# Substitutions in a minibinder against 3-isopropylmalate dehydratase small subunit

The target was the small subunit of 3-isopropylmalate dehydratase.

Target sequence: MEMIRGRVWKFGDNVDTDVITPGIFVDVPMEEMKKHVLEALDPRFPKEVRAGDIIVAGKNFGCGSSRETAPDAIKALGVGAVIAESFARIFFRNAISIGLPVLPCPGISGAFREGEEAELDISGAKVTNLSSNRVLQGQPLAKDILDILSQGGTLTLLKAMAEAVPVNIHQESETRRA

Starting binder sequence: SFDYIEELEEQARKLIKGIKKLIETSTDKKDVIKALKDVLIEYEKAFGDADEEEIEDLKDKLDELEEDLDEVFKN

Computed backbone of the complex, before any changes:
């Protein structure tokens, strides 16, 4: 996977899924939901986030509801990755499933201030603060998780592997020769 | 700690291994696609967090994917 580089948007502990994607918007199209992502914590975020930007957060990011709406909306904004002290189990799994890069990284909160630039090597679980040159080691992810992320999620992986399946036909040349 | 990460890693390994085995042993593309859908549904259930609504949503996404794949394979 390529290096992920962008401006840091910093949040605290226990950012729950209803704060990420407000429950009053659960049934609206993603184009409308995107306008409200994390707006209760930082009203600038949904308006100013740029593709490749990185969320840095504290403990238990994505706690609460189990729906894929929260990681899906974060990815739809073009967020390059979420790096947090820890993630809620279901959020982490759902982020992987939809191909949103996520990395648990103890110490990340103290390593970044809002607006600094981060560089993430997710394959090596290495985070660099490009503003301070501080380097942190996150929780390494197994190859199979990295493969799901590099394909853009489980559905995209399934499609790619299914497209690689040979068509089971007795080839036209074989049938003509019999 | 990050014990759930190890659990997810094992389930991802089983998913990919199951997909590869189906591809290696199958002789019919339609049977492979159907079996791959079943493998992914079981992967989502095995983590223990998906409810009926999430599984139905996944099934809908898989049906759309199957239609897309049928169109690609007609070329």
């Amino acid at each position: 996977m390529e290096m992920i580089r962008g401006r840091v948007w910093k949040f605290g502990d226990n950012v729950d899924t209803d704060v990420i994607t407000p429950g009053i918007f659960v049934d609206v199209p993603m184009e409308e939901m995107k306008k409200h992502v994390l707006e209760a914590l930082d009203p600038r975020f949904p308006k100013e986030v740029r593709a490749g930007d990185i969320i840095v957060a504290g403990k238990n990011f994505g706690c609460g509801s189990s729906r894929e709406t929260a990681p899906d909306a974060i990815k739809a904004l073009g967020v390059g990755a979420v790096i947090a002290e820890s993630f809620a189990r279901i959020f982490f799994r759902n982020a992987i499933s939809i191909g949103l890069p996520v990395l648990p990284c103890p110490g990340i909160s103290g390593a970044f201030r809002e607006g600094e630039e981060a560089e993430l090597d997710i394959s090596g679980a290495k985070v660099t603060n490009l503003s301070s040159n501080r380097v942190l080691q996150g929780q390494p992810l197994a190859k199979d998780i990295l493969d799901i992320l590099s394909q853009g999620g489980t559905l995209t992986l399934l499609k790619a592997m299914a497209e690689a399946v040979p068509v089971n036909i007795h080839q036209e040349s074989e049938t003509r020769r019999a | 700690s990050f014990d759930y990460i190890e659990e997810l890693e094992e389930q991802a390994r089983k998913l990919i291994k199951g997909i590869k085995k189906l591809i290696e042993t199958s002789t019919d593309k339609k049977d492979v696609i159907k079996a791959l859908k079943d493998v992914l549904i079981e992967y989502e259930k095995a983590f223990g967090d998906a409810d009926e609504e999430e599984i139905e949503d996944l099934k809908d996404k898989l049906d759309e994917l199957e239609e897309d794949l049928d169109e690609v394979f007609k070329n």

Nothing here was measured: every structure and outcome came from a computational prediction.

## Candidate 1

Binder Leu40 to Arg and Leu62 to Gln together came out far behind the starting sequence in the prediction. Leu40, in helix 2, had rested against target Thr154, Leu155 and Leu158, and Leu62, in helix 3, against target Leu155. The model could no longer place the binder reliably. Polar side chains probably suited this largely hydrophobic patch poorly, though neither substitution was tested alone.

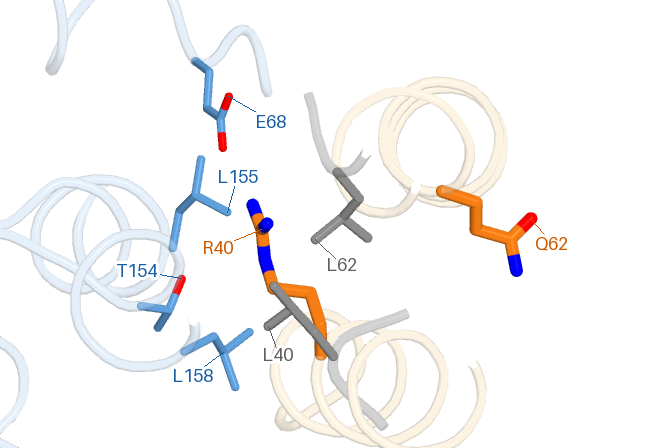
Binder Leu40 to Arg and Leu62 to Gln, with old side chains in gray, new ones in orange, and target Glu68, Thr154, Leu155 and Leu158 in blue. Dashes in these pictures mark polar contacts in a single prediction; only those that persist from model to model count as bonds in the text.

## Candidate 2

Predicted affinity fell sharply with binder Tyr4 to Ile and Leu65 to Glu. In helix 1, Tyr4 had hydrogen-bonded to the backbone of target Phe87 and lain against Arg89 and Phe92. In helix 3, Leu65 had contacted target Leu158 and Lys159. No dependable complex emerged, which could reflect the missing tyrosine, the new charge beside a target leucine, or both.

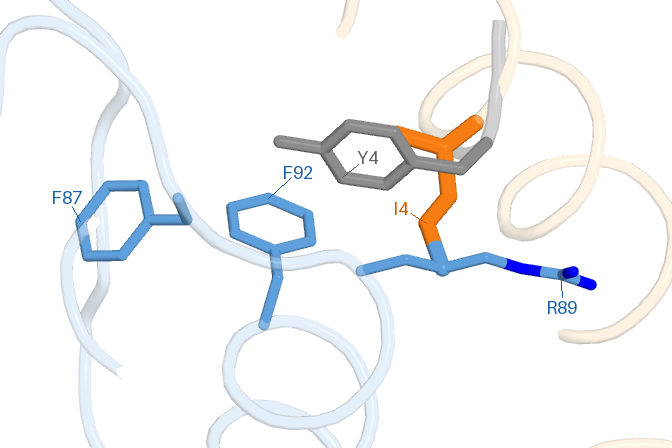
Binder Tyr4 to Ile beside target Phe87, Arg89 and Phe92.

## Candidate 3

On its own, binder Tyr4 to Met scored far below the parent sequence, and the binding mode became uncertain. Methionine has neither a hydroxyl for the backbone of target Phe87 nor a ring to lay against Arg89 and Phe92. Isoleucine had lacked the same features, suggesting that hydrophobicity alone was not enough here.

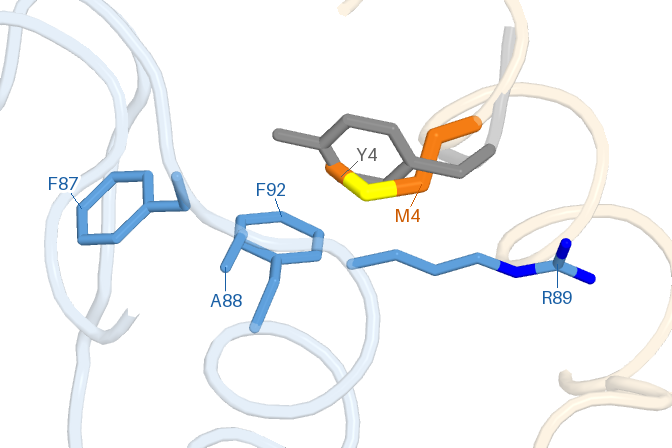
Binder Tyr4 to Met with target Phe87, Ala88, Arg89 and Phe92.

## Candidate 4

Binder Phe47 to Glu was much less likely to bind, by the model. This loop phenylalanine had leaned on target Arg89 and Arg93 while its backbone hydrogen-bonded to Arg89. Glutamate might seem a natural partner for arginines, yet it gave no trustworthy placement. The site appeared to value a broad aromatic face over a complementary charge.

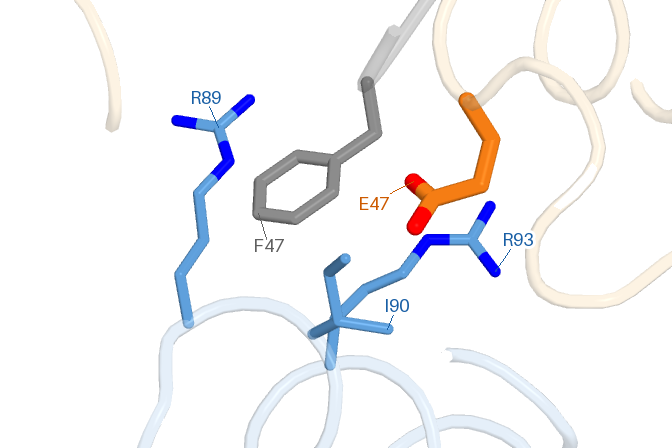
Binder Phe47 to Glu, overlaid on the parent pose, near target Arg89, Ile90 and Arg93.

## Candidate 5

With binder Lys29 to Leu, in helix 2, predicted affinity fell steeply. Lys29 had made no consistent contact with the target, yet the model could not settle on a complex for the leucine variant. The contacts did not explain this loss.

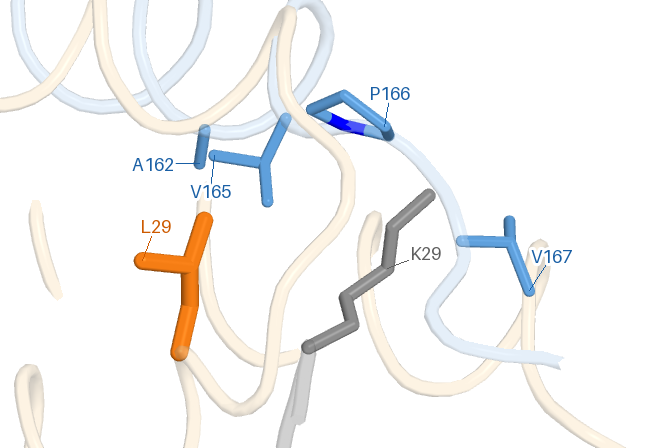
Binder Lys29 to Leu, superimposed on the parent pose, with target Ala162, Val165, Pro166 and Val167.

## Candidate 6

Binder Glu54 to Pro came out far behind in the prediction. Glu54, in helix 3, had hydrogen-bonded to target Ser66, and the variant had no reliable docking position. Proline cannot make that side-chain bond and also lacks the backbone amide hydrogen that helices use, so it may have disturbed both contact and fold.

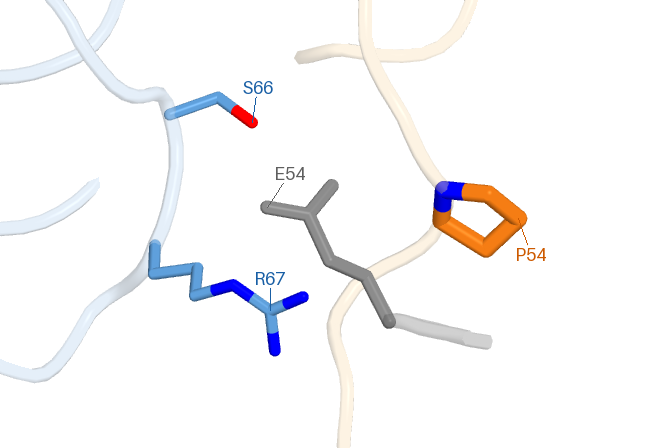
Binder Glu54 to Pro, laid over the parent pose, next to target Ser66 and Arg67.

## Candidate 7

The pairing of binder Phe2 to Asp and Phe73 to Tyr scored far below the parent sequence. Phe2, in the N-terminal loop, had nestled among target Ser86, Pro104, Pro106 and Gln139, while Phe73, in helix 3, had met target Glu163. The new complex was too uncertain to interpret. Trading a ring for a small acid beside prolines seemed the harsher change, but its effect was not isolated.

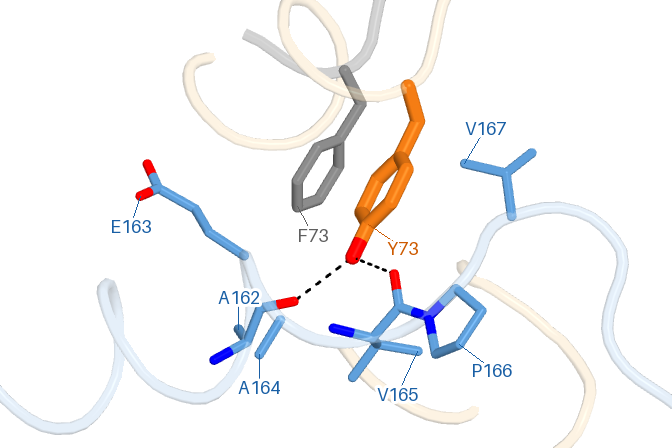
Binder Phe73 to Tyr alongside target residues Ala162 through Val167.

## Candidate 8

Predicted affinity rose sharply with binder Ile23 to Leu. In helix 1, isoleucine had touched target Met161 and Val165, and leucine kept both while also reaching Ala162. Elsewhere, binder Leu15 gained contact with target Thr154, and binder Asp68 with target Lys159. Binder Val32, Leu36 and Asp49 parted from target Val165, Ala162 and Ile90, respectively.

Leucine branches farther from the backbone and favors helices more than isoleucine does, which may have seated it better against the target helix. This candidate became the parent sequence.

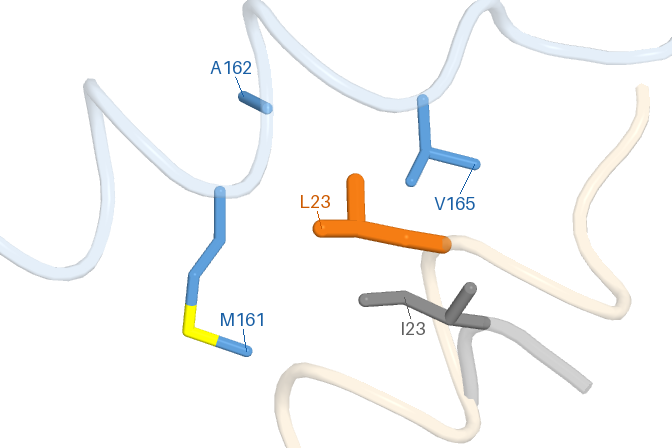
Binder Ile23 to Leu against target Met161, Ala162 and Val165.

## Candidate 9

Binder Leu22 to Val came out ahead of the new parent sequence in the prediction and was carried forward. Neither side chain at this helix 1 position consistently touched the target, so the contacts offered no explanation. An adjustment in the binder's own packing was one possibility.

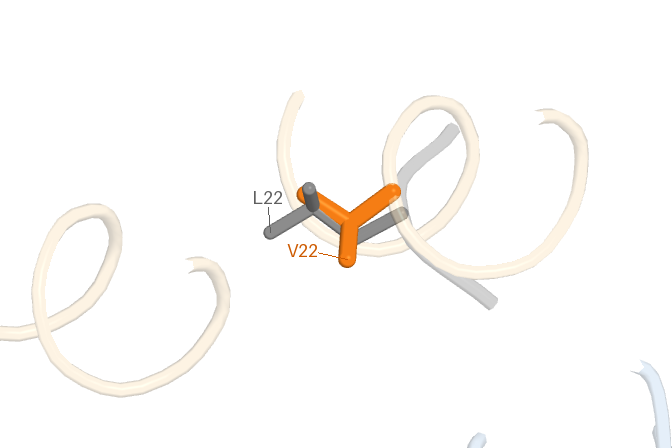
Binder Leu22 to Val, with no target residue near enough to show.

## Candidate 10

Together, binder Phe47 to Trp and Asp57 to Glu left predicted affinity about unchanged, and neither was kept. Tryptophan stayed against target Arg89 and Arg93 but lost the backbone hydrogen bond to Arg89. Asp57, in helix 3, had formed a salt bridge with target Arg67 and a hydrogen bond to the backbone of target Glu68, despite lying near that residue's like charge. Glu57 only grazed this region.

Binder Glu53 exchanged a hydrogen bond to target Ser65 for a salt bridge with Arg67, and binder Glu54 bonded to target Ser66. These neighbors may have offset the losses.

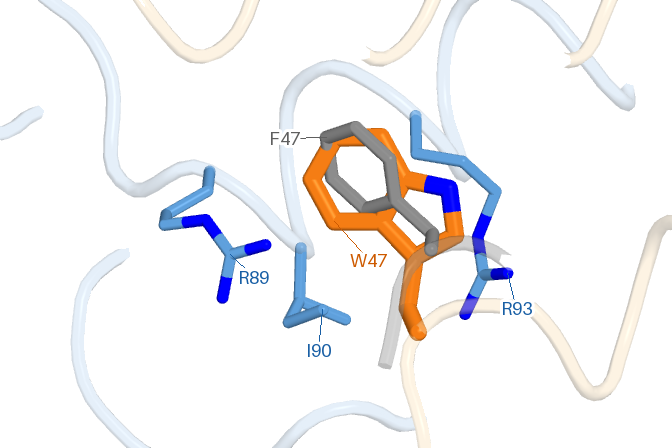
Binder Phe47 to Trp with target Arg89, Ile90 and Arg93.

## Candidate 11

Binder Thr25 to Gln with Phe47 to Trp scored roughly level with the parent sequence, which was retained. Thr25, in helix 1, had lacked a regular partner, and glutamine merely brushed target Ile169. Trp47 lay against target Arg89, Ile90 and Arg93, this time preserving the backbone hydrogen bond, while nearby polar contacts rearranged. Both tryptophan candidates suggested that a larger ring was tolerated without evident benefit.

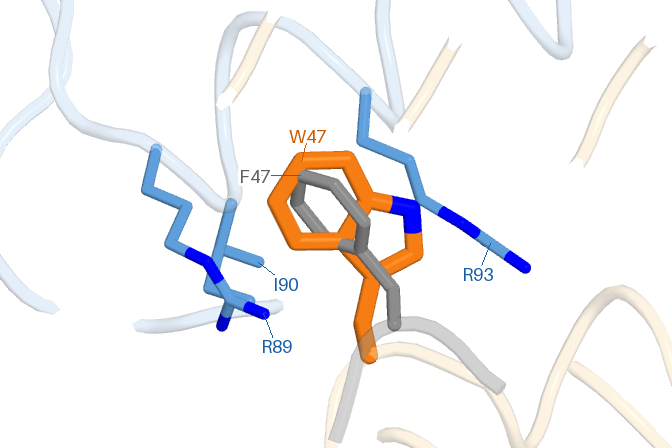
Target Arg89, Ile90 and Arg93 around binder Phe47 to Trp.

## Candidate 12

By the model, binder Ser26 to Lys and Val72 to Ile made binding more likely, and both entered the parent sequence. Loop position 26 stayed peripheral, its glancing contact moving from target Val167 and Asn168 to Ile169. In helix 3, Ile72 met target Lys159, Ala162 and Glu163, as valine had, and binder Asp68 gained a salt bridge with target Lys159. The larger isoleucine may have filled its site more snugly, although the gain could not be assigned to either substitution.

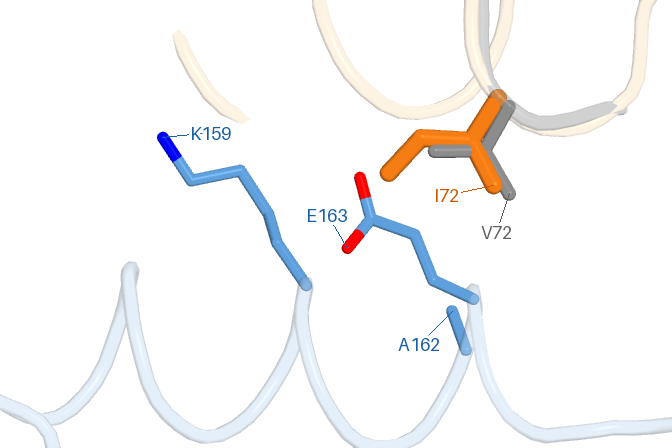
Binder Val72 to Ile facing target Lys159, Ala162 and Glu163.

## Candidate 13

Binder Lys29 to Tyr combined with Asn75 to Ser came out far behind in the prediction. In this parent sequence, Lys29 lay against target Glu172 and formed a salt bridge with it, whereas the binder's terminal Asn75 only skimmed target His170. The variant could not be positioned with confidence. Lys29 had more to lose, but this pair alone could not establish the cause.

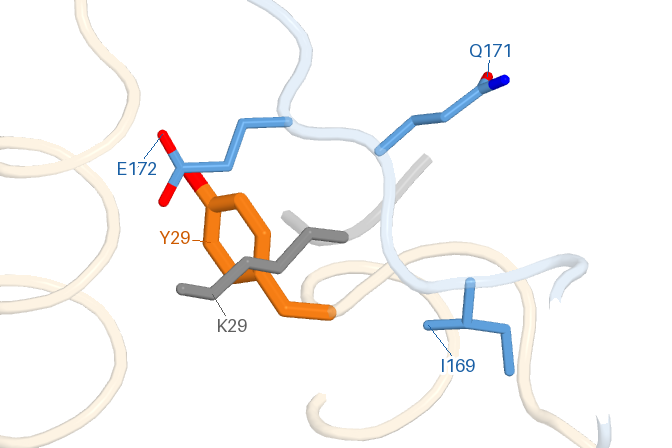
Binder Lys29 to Tyr, overlaid on the parent pose, near target Ile169, Gln171 and Glu172.

## Candidate 14

Predicted affinity also fell steeply with binder Lys29 to Tyr alone. The binding mode was again unresolved, so this substitution was sufficient for the loss. Removing the salt bridge to target Glu172 may have contributed, but leucine had been very costly in candidate 5, before that bridge existed. A preference for a charged, flexible side chain over a hydrophobic one would fit both results.

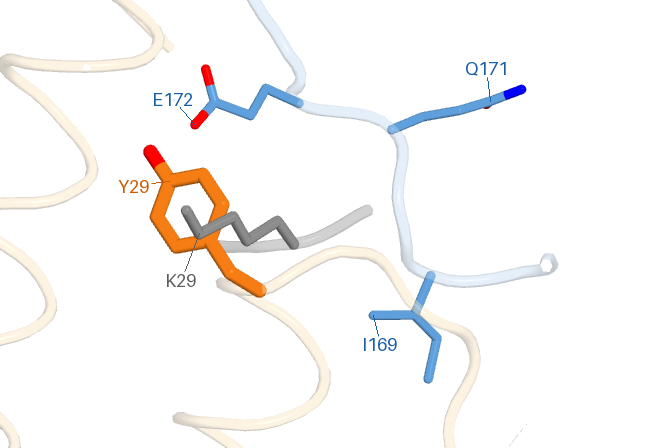
Target Ile169, Gln171 and Glu172 beside binder Lys29 to Tyr, superimposed on the parent pose.

## Candidate 15

With Glu9 to Asp and Ala12 to Pro, both in helix 1, the binder scored below the parent sequence. Glu9 had hydrogen-bonded to the backbone of target Ala142 and contacted Ala142 and Ile145. The shorter aspartate still touched Ala142 but lost the bond and sat near the like charge of target Asp144. Pro12 extended alanine's contact with target Asp144 to Ile145 and Ile148.

The binder shifted, and its Tyr4, Ile5 and Leu8 lost touch with target Phe92, Pro104 and Ile145, respectively. Charge repulsion and helix distortion were both plausible causes.

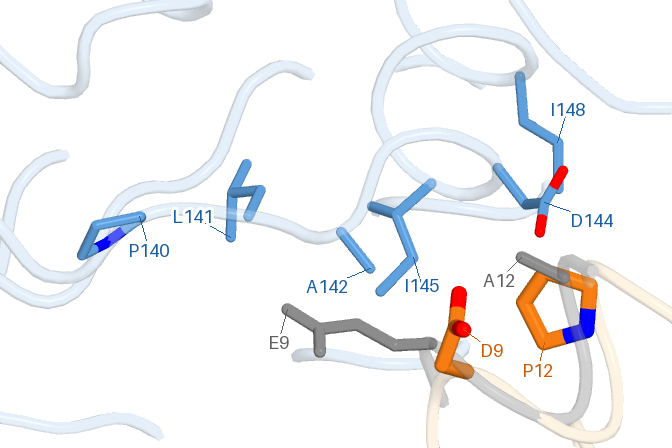
Binder Glu9 to Asp and Ala12 to Pro near target Ala142, Asp144, Ile145 and Ile148.

## Candidate 16

Binder Ile5 to Phe came out about even in the prediction and was not adopted. At this helix 1 position, phenylalanine retained contact with target Phe92, Pro104 and Gln139 and added Leu141. The backbones of binder Thr27 and Lys29 gained hydrogen bonds with that of target His170, while binder Glu9 lost its bond to target Ala142. The gains and the loss may have balanced.

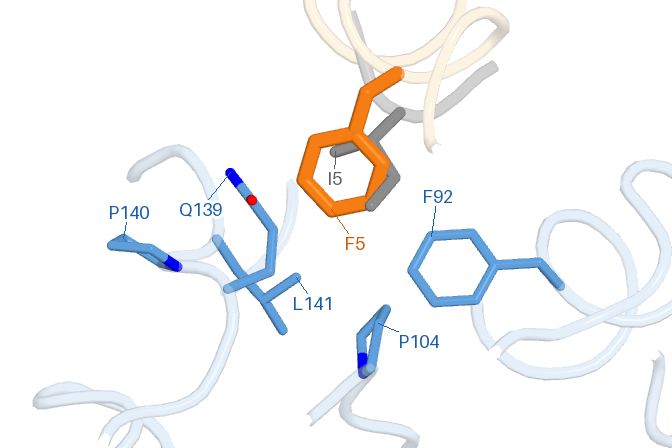
Binder Ile5 to Phe among target Phe92, Pro104, Gln139 and Leu141.

## The final design and what the predictions favored

Candidate 12 was the best overall and scored far above the start, carrying Leu22 to Val, Ile23 to Leu, Ser26 to Lys and Val72 to Ile. Its interface was modelled with confidence.

Final binder sequence: SFDYIEELEEQARKLIKGIKKVLETKTDKKDVIKALKDVLIEYEKAFGDADEEEIEDLKDKLDELEEDLDEIFKN

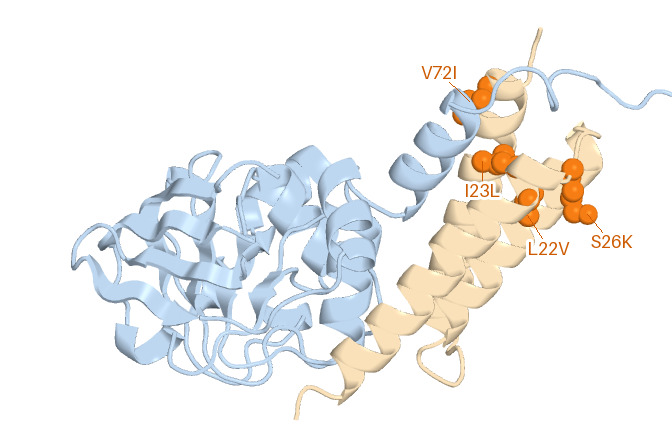
The final complex, with the target in pale blue, the binder in pale orange and the side chains that differ from the start as orange spheres.

The predictions favored aliphatic side chains along the target helix from Thr154 to Glu163, supplied by binder Leu15, Ile16, Ile19, Leu23, Leu36, Leu65, Leu69 and Ile72. Shape mattered, since leucine in place of isoleucine at binder position 23 gave the largest gain. Valine was preferred to leucine at position 22, despite having no steady partner on the target.

Around target Arg89, Phe92 and Arg93, the model favored aromatic residues: tyrosine at binder position 4, with its ring and hydroxyl, and phenylalanine or tryptophan at 47. Binder position 5 accepted either isoleucine or phenylalanine. Among the binder's charged residues, the results supported keeping Lys29 and Glu54, while polar contacts with target Ser65 to Arg67 appeared able to rearrange.

The predictions argued against methionine at binder position 4, glutamate at 47, leucine or tyrosine at 29, and proline at 54. With less certainty, because the evidence came from paired substitutions, they also disfavored charged or polar replacements for binder Phe2, Leu40, Leu62 and Leu65, and aspartate at 9 together with proline at 12.